Biochemist: The target is a gammaproteobacterial protein of the HYD1 signature-containing ADP-ribosyltransferase family, possibly just one domain of it. The binder is a nanobody, and both are numbered sequentially.

Target: MRVRHYTNRKGSNGIEESRKIIARDNNRIYVESASKKPLSPVEAEGKYQLKPGKSKDYVEFDVSESKTELVENPRYHTDELTIKGDFELDDDCNLKVTRRR

Starting nanobody: QVQLQESGGGLVQAGGSLRLSCTYSGQTSSINRLGWFRQAPGKERETVATIVAYTGRTQYADAVKGRFTISRDNAKDTVYLEMNSLKPEDTAVYYCASIRVDADGDESYNWGQGTQVTVSS

Computed backbone of the complex, before any changes:
């Protein structure tokens, strides 16, 4: 399946430079289906409770559904699609980095 | 975690050359960039040069462009700083570091212990 992760410029550069997405402190990478249009930075920050400036950029890539997990956000009663742990981006992942002004 | 060890510092005359070496080990697959940094007495630590681990792309501080060269030997897990045309202003403790960047853009650094470079006039 194709997924999208919102990040800032340091994150999008780091992902592109390392070909690896390094999970946050909670050992999860938060994604959404890339079949939907990308959210604006304000929309992404509101939906995913991101700090201002943490959703300026996004990356899109392919991942096996078996590596994804829906986890409930008990504060907002929403399900969030995640990848557990760090994710290595090989050539088969079709990585696309989108930097927004 | 990444461990880094610098070597090659010393005393050199102005106009001279010096080559610093840094060996690194540990969780080296998590390294985004490697770099050389320096701190002179009473000043903040500043970037000298960086190299992207995956692509080998380099960046230099303006003060060292054309004089310093960063390079990497992947087979030896070693990063180098070749310093030419040294000036007294280059006098500092030089640090090697690895830079890790997570999915949200939070940076973390692993530092070596530093090596003193002293350029006499």
């Amino acid at each position: 399946m194709r997924v999208r992760h919102y990040t800032n410029r340091k994150g999008s550069n780091g992902i592109e430079e390392s070909r690896k997405i390094i999970a946050r402190d909670n050992n999860r990478i938060y994604v959404e289906s890339a079949s939907k249009k990308p959210l604006s930075p304000v929309e992404a920050e509101g939906k995913y409770q991101l700090k201002p400036g943490k959703s300026k950029d996004y990356v899109e890539f392919d991942v096996s559904e078996s590596k994804t997990e829906l986890v409930e956000n008990p504060r907002y009663h929403t399900d969030e699609l995640t990848i557990k742990g760090d994710f290595e981006l090989d050539d088969d992942c079709n990585l696309k980095v989108t930097r927004r002004r | 975690q990444v461990q880094l060890q610098e070597s090659g510092g010393g005393l050199v005359q102005a106009g001279g050359s010096l080559r610093l070496s840094c060996t690194y080990s540990g969780q080296t697959s998590s390294i985004n960039r490697l770099g050389w940094f320096r701190q002179a007495p009473g000043k903040e630590r500043e970037t000298v040069a960086t190299i992207v681990a995956y692509t080998g792309r380099t960046q230099y501080a303006d003060a060292v462009k054309g004089r310093f060269t960063i390079s990497r030997d992947n087979a030896k897990d070693t990063v180098y700083l070749e310093m030419n045309s040294l000036k007294p202003e280059d006098t500092a403790v030089y640090y090697c570091a690895s830079i890790r960047v997570d999915a949200d853009g939070d940076e973390s650094y692993n530092w070596g212990q530093g090596t003193q470079v002293t350029v006499s006039s």

Where is the site?

Structural biologist: It spans the target's strand from His5 to Thr7, a helix bearing Lys10, Gly14, Glu17 and Ser18, and loop residues including Ile22, Arg24, Leu50, Lys51 and Asp86. All structures and binding effects here are predictions from computer models, not measurements. Each round is compared with the parent sequence, the best design so far.

Biochemist: Take glutamate in place of the binder's Val52, with tyrosine in place of Gly105. Is that neutral for binding?

Structural biologist: No, it's predicted to be detrimental, with no reliable pose. In the parent, CDR2's Val52 rests against target Glu17, and CDR3's Gly105 skims target Thr7 and Gly11. Charge repulsion or crowding could be responsible.

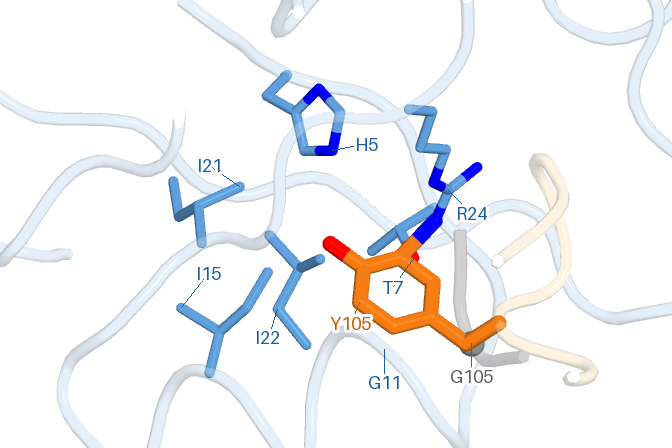
Tyrosine in place of Gly105 near target Thr7 and Gly11, with the old side chain gray, the new orange and target residues blue. Each close-up shows one of several predicted models, with close polar atoms joined by dashes; the text follows the consensus of the predictions, so the two can differ.

Biochemist: Should I order threonine in place of Asp102?

Structural biologist: Binding is predicted to drop. This CDR3 aspartate lies against target Ile22, and the variant's placement is uncertain. That contact doesn't explain the loss.

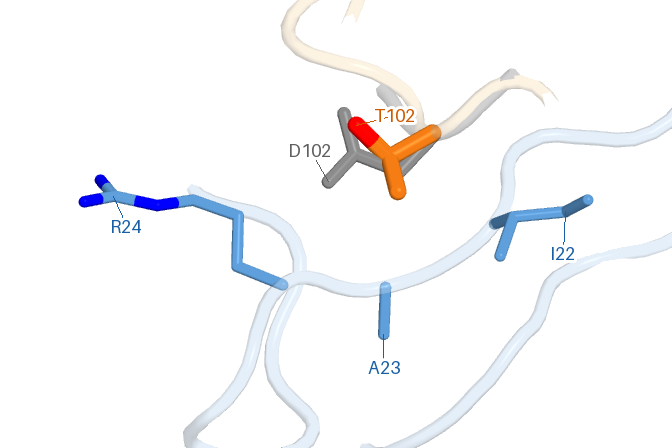
Threonine in place of Asp102, beside target Ile22, Ala23 and Arg24.

Biochemist: Would tyrosine in place of Arg33, with leucine in place of Ala103, compromise the hold?

Structural biologist: Yes, severely in the prediction, which settles on no pose. CDR1's Arg33 forms a salt bridge with target Glu17, while Ala103 hydrogen-bonds through its backbone to target His5, Thr7 and Ile22. Either change could be disruptive.

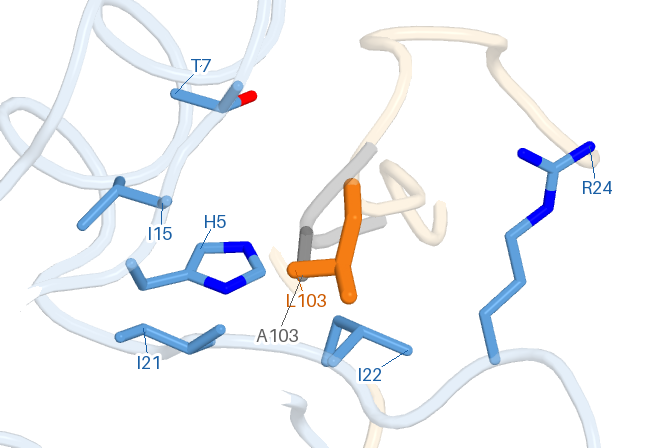
Leucine in place of Ala103, among target His5, Thr7 and Ile22.

Biochemist: Would lysine in place of Arg100, aspartate in place of Val101 and leucine in place of Asp104 bind better or worse?

Structural biologist: Far worse, by prediction, and without a trustworthy pose. In the parent these CDR3 residues meet target Ile22, Gly14 and Arg24, respectively. Burying a charge against the helix may be costly, and leucine cannot keep Asp104's salt bridge.

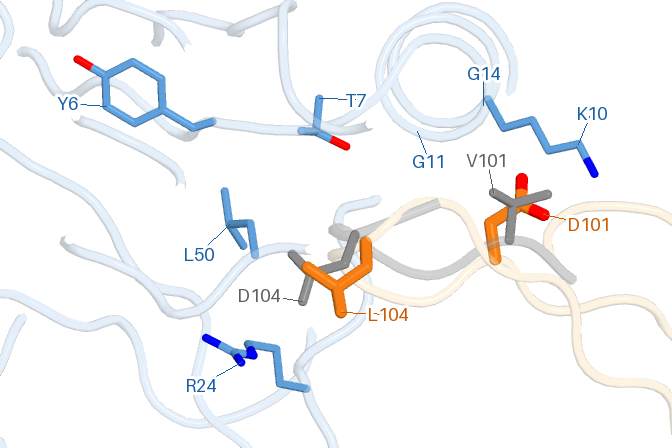
Leucine in place of Asp104 and aspartate in place of Val101, near target Gly14, Arg24 and Leu50.

Biochemist: If built, would isoleucine in place of Asp102 plus asparagine in place of Asp104 beat the parent?

Structural biologist: It's predicted to fall short, with its position unresolved. Both changes remove negative charge near target Arg24, but I can't separate their effects.

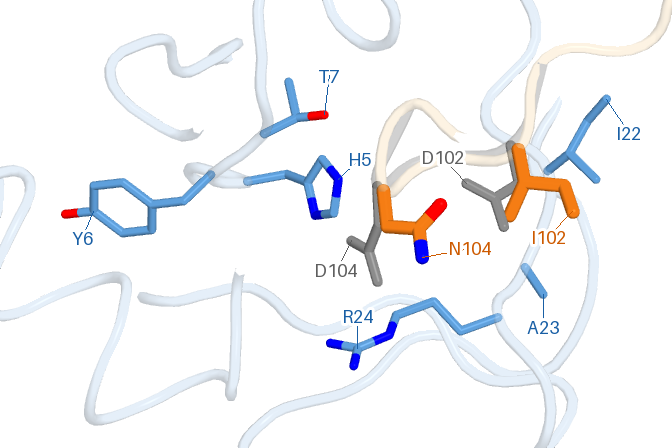
Asparagine in place of Asp104 and isoleucine in place of Asp102, near target Ile22 and Arg24.

Biochemist: How does arginine in place of Ser30 affect the bound state?

Structural biologist: It's greatly stabilised in the model. The CDR1 serine only grazes target Ile22. Arginine lies along it, hydrogen-bonds to the target's Ala23 backbone and forms a salt bridge with its Asp86. Length and charge together probably explain the gain. This becomes the parent sequence.

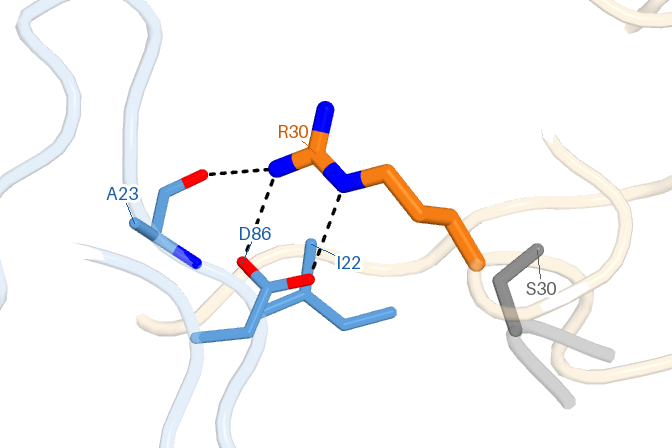
Arginine in place of Ser30, with target Ile22, Ala23 and Asp86.

Biochemist: Are leucine in place of Val52, lysine in place of Arg100 and threonine in place of Glu107 neutral together?

Structural biologist: No, they're computed to be detrimental. Leucine and lysine keep their contacts with target Glu17 and Ile22. Threonine, however, gives up CDR3's salt bridge to target Lys10, a plausible cause, and binder Asp104 loses its backbone bond to target Lys54.

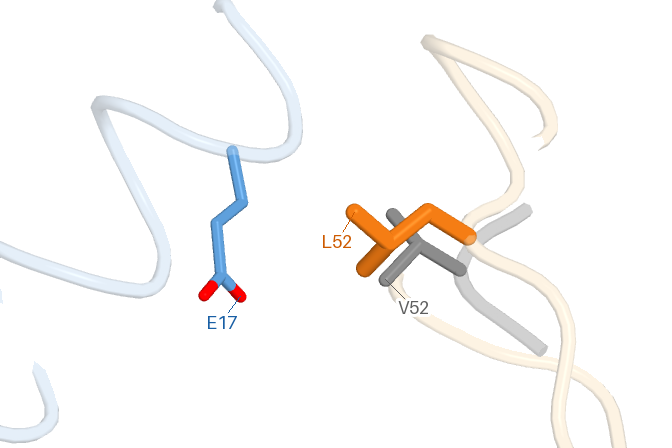
Leucine in place of Val52, beside target Glu17.

Biochemist: Is phenylalanine in place of Val52, proline in place of Gly105 and isoleucine in place of Glu107 worth ordering?

Structural biologist: Predicted binding drops sharply, and no dependable pose emerges. Isoleucine cannot pair with target Lys10, proline may distort CDR3, and phenylalanine may crowd target Glu17.

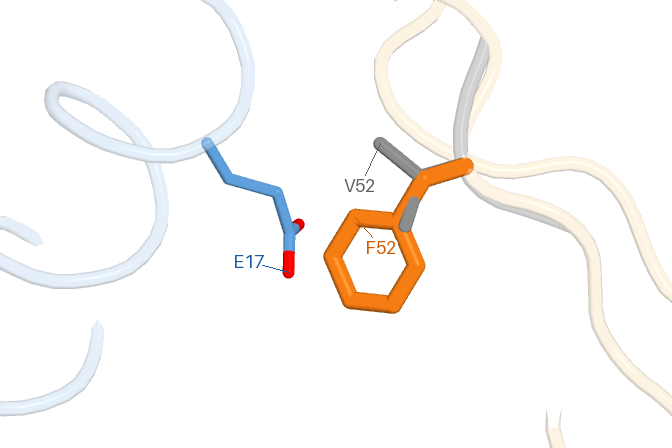
Phenylalanine in place of Val52, laid onto the parent's pose near target Glu17.

Biochemist: Would threonine in place of Arg57, glutamate in place of Asp102 and glycine in place of Glu107 loosen the hold?

Structural biologist: Yes, greatly, the model suggests. Position 57 in CDR2 makes no lasting contact either way. Glu102 approaches the like charge of target Asp25, glycine abandons target Lys10, and binder Asp104 and Asp106 lose their links to target Lys54. Poorer charge matching is a likely cause.

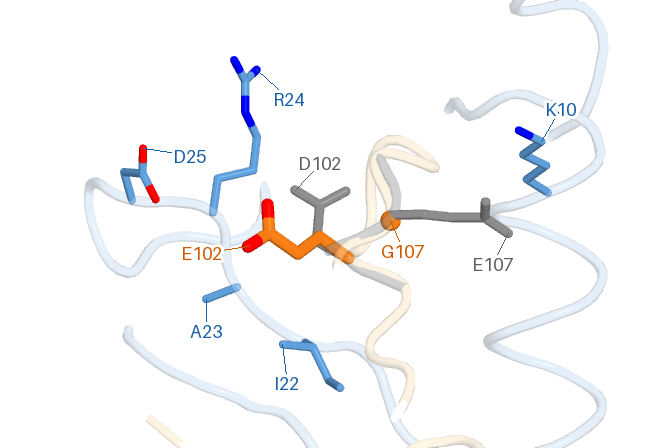
Glutamate in place of Asp102 and glycine in place of Glu107, with target Lys10, Ile22 and Asp25.

Biochemist: Better or worse with tyrosine in place of Ser29, lysine in place of Arg30 and arginine in place of Gly105?

Structural biologist: Much worse is the prediction, with no clear pose. The parent's Ser29 backbone bonds to target Lys20. Lysine may not reproduce Arg30's contacts, and Arg105 would bring bulk and positive charge near target Lys10.

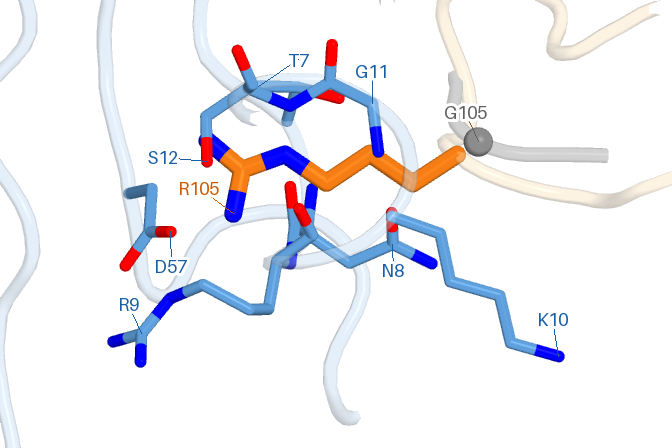
Arginine in place of Gly105, laid onto the parent's pose near target Asn8, Lys10 and Gly11.

Biochemist: Would leucine in place of Ala103, on its own, beat the parent?

Structural biologist: It's predicted to fall far short, and can't be placed reliably. This change is therefore damaging by itself. I infer that a larger side chain prevents the close backbone approach to target His5, Thr7 and Ile22.

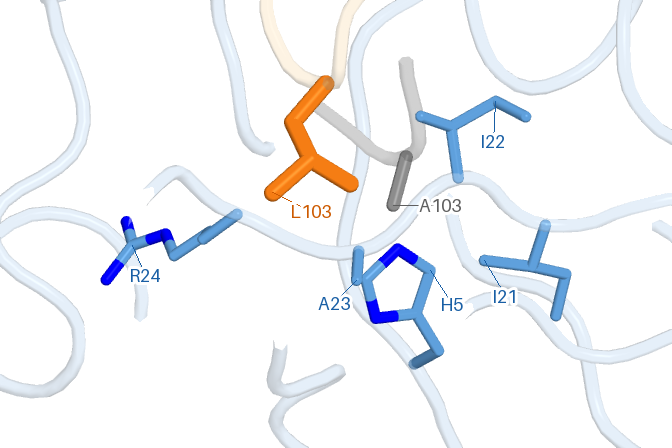
Leucine in place of Ala103, near target His5, Ile21 and Ile22.

Biochemist: What happens to the bound state with threonine in place of Asn32, arginine in place of Val52 and lysine in place of Tyr54?

Structural biologist: It's strongly destabilised in the model. Yet Thr32 gains contact with target Glu17, Arg52 forms a salt bridge to it, and Lys54 in the binder still meets target Ser18 and Arg19. The contacts don't explain this, though lysine beside arginine may be unfavorable.

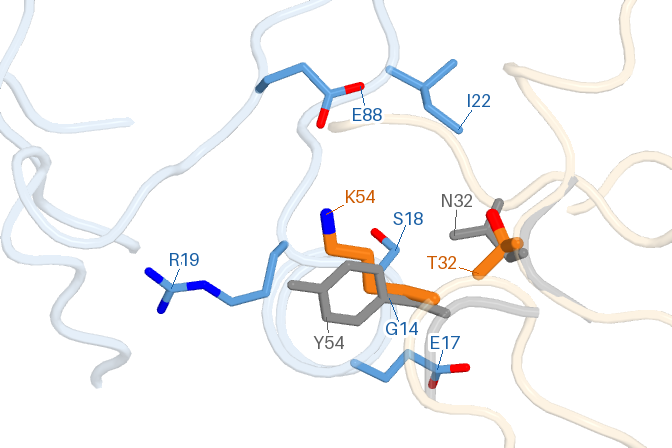
Lysine in place of Tyr54 and threonine in place of Asn32, near target Glu17, Ser18 and Arg19.

Biochemist: Is it neutral to put tyrosine in place of Asn32, leucine in place of Thr55 and valine in place of Asp104?

Structural biologist: No, it's predicted to be beneficial. Tyr32 covers target Gly14 and Glu17 and hydrogen-bonds to the latter, where asparagine only brushes the helix. Leu55 also settles closer against Glu17. Val104 trades the salt bridge for nonpolar contact with target Arg24 and Leu50, while binder Asp106 pairs with target Lys51. Some contacts go, including Arg30's bond to target Ala23, but better packing may outweigh them. All three changes enter the parent sequence.

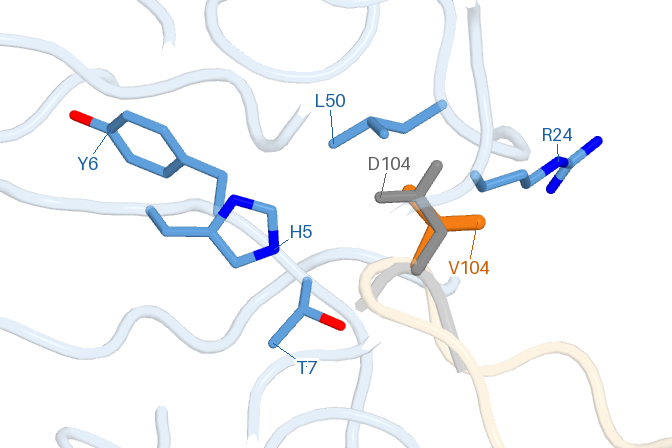
Valine in place of Asp104, near target Arg24 and Leu50.

Biochemist: Should I order glutamine in place of Tyr32?

Structural biologist: Expected binding drops steeply. Glutamine hydrogen-bonds to target Ser18 and the Gly14 backbone, but loses tyrosine's contacts with Glu17. The ring's broad fit against the helix apparently matters more than added polar bonds.

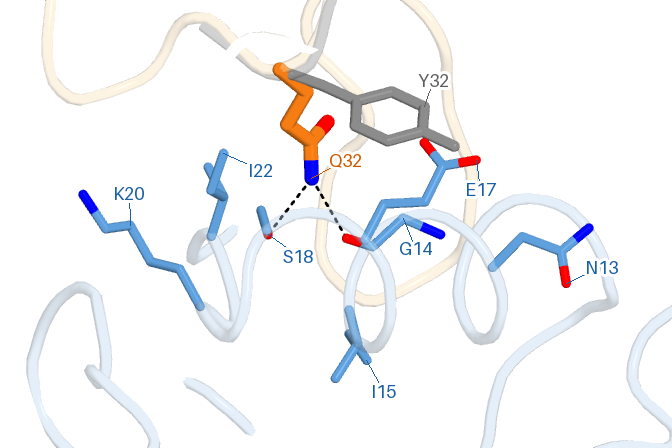
Glutamine in place of Tyr32, with target Gly14, Glu17 and Ser18.

Biochemist: Would isoleucine in place of Leu55, tyrosine in place of Val101 and leucine in place of Gly105 compromise the hold?

Structural biologist: Yes, badly in the prediction, leaving the pose uncertain. The parent's Leu55 touches target Glu17, and Val101 touches target Lys10. Extra bulk at 101 or 105 may push CDR3 off the helix.

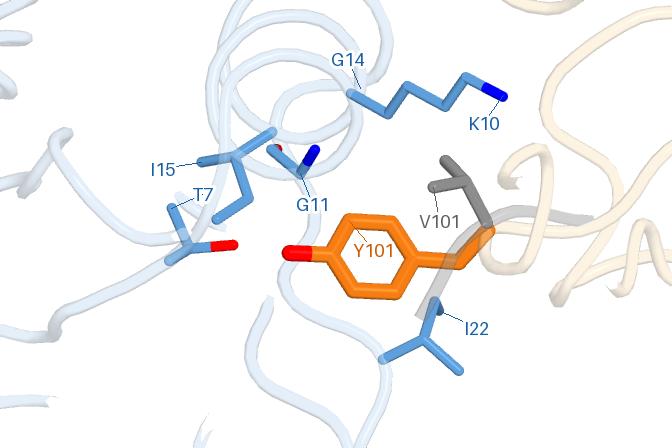
Tyrosine in place of Val101, laid onto the parent's pose near target Lys10, Gly11 and Gly14.

Biochemist: Better or worse with lysine in place of Arg33 and valine in place of Ala53?

Structural biologist: Better, by prediction, so this becomes the parent sequence. Neither new residue touches the target consistently, and Arg33's salt bridge to target Glu17 disappears, although binder Arg100 regains contact with target Ile22. The effect may be indirect, through loop shape.

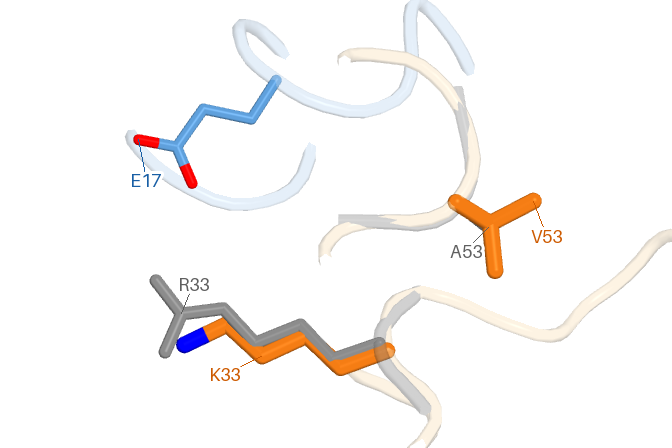
Lysine in place of Arg33 and valine in place of Ala53, with target Glu17.

Biochemist: Would asparagine in place of both Tyr54 and Arg57, with tyrosine in place of Arg100, beat the parent?

Structural biologist: It's expected to fall short. In this parent, Arg57 forms a salt bridge with target Glu17, which asparagine loses. Asn54 bonds to that residue's backbone but leaves target Arg19. Tyr100 keeps contact with target Ile22, while binder Asp102 loses it. The reduced CDR2 coverage may be responsible.

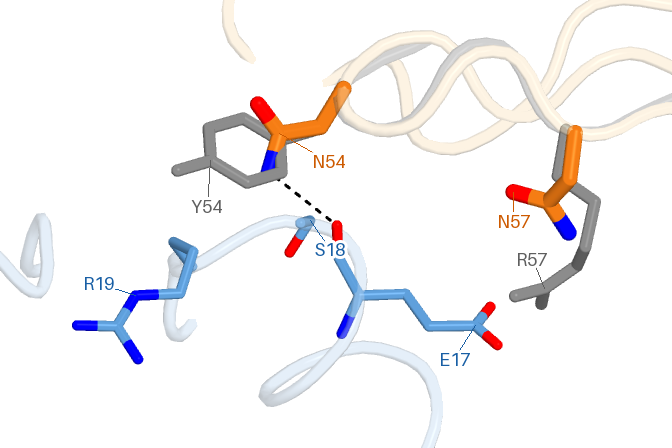
Asparagine in place of Tyr54 and Arg57, near target Glu17, Ser18 and Arg19.

Biochemist: How do proline in place of Val104 and glutamine in place of Asp106 affect the bound state?

Structural biologist: It's predicted to be heavily destabilised, with no convincing pose. Proline lacks a backbone NH and may upset Val104's bond to target Asn8. Glutamine cannot keep Asp106's salt bridges to target Arg24 and Lys51.

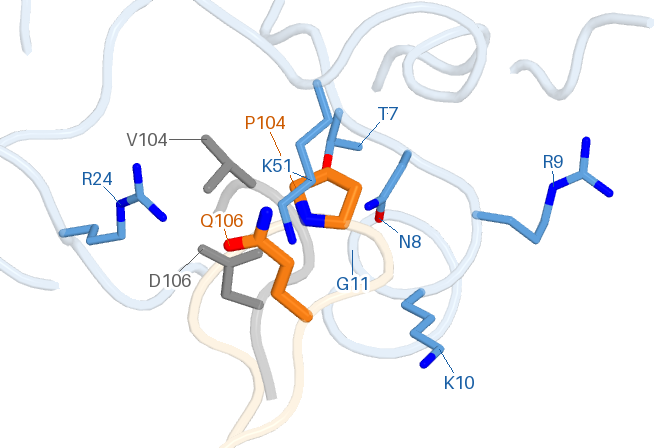
Proline in place of Val104 and glutamine in place of Asp106, laid onto the parent's pose near target Asn8, Arg24 and Lys51.

Biochemist: Which design is best overall?

Structural biologist: The one carrying Arg30, Tyr32, Lys33, Val53, Leu55 and Val104. It's predicted to bind far better than the start, with a confidently modelled interface.

Final nanobody: QVQLQESGGGLVQAGGSLRLSCTYSGQTSRIYKLGWFRQAPGKERETVATIVVYLGRTQYADAVKGRFTISRDNAKDTVYLEMNSLKPEDTAVYYCASIRVDAVGDESYNWGQGTQVTVSS

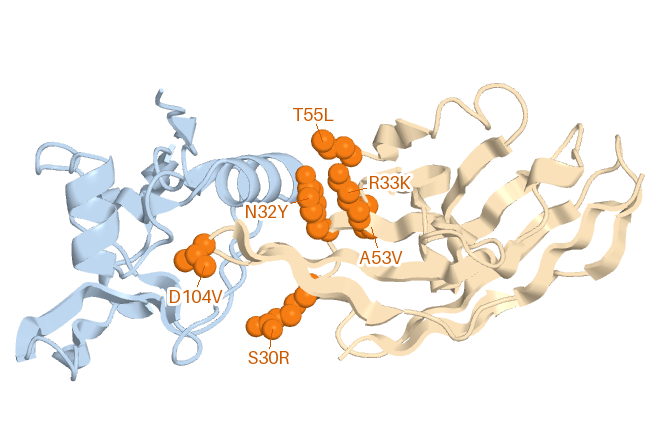
The final complex, with the target pale blue, the binder pale orange and side chains differing from the start as orange spheres.

Biochemist: So what does this target want?

Structural biologist: The predictions favor arginine at binder position 30, reaching target Ile22 and Asp86, and tyrosine at 32, against the helix. Around target Glu17, the best design sets Tyr54, Leu55 and Arg57. In CDR3, they favor small Ala103 for close backbone bonding, and Asp102 over threonine. Evidence from combined changes also supports compact valines at 101 and 104, glycine at 105, and acids at 106 and 107 facing target Arg24, Lys51 and Lys10. They argue against bulk at 103, glutamine at 32 and, less certainly, proline or large side chains in the CDR3 turn.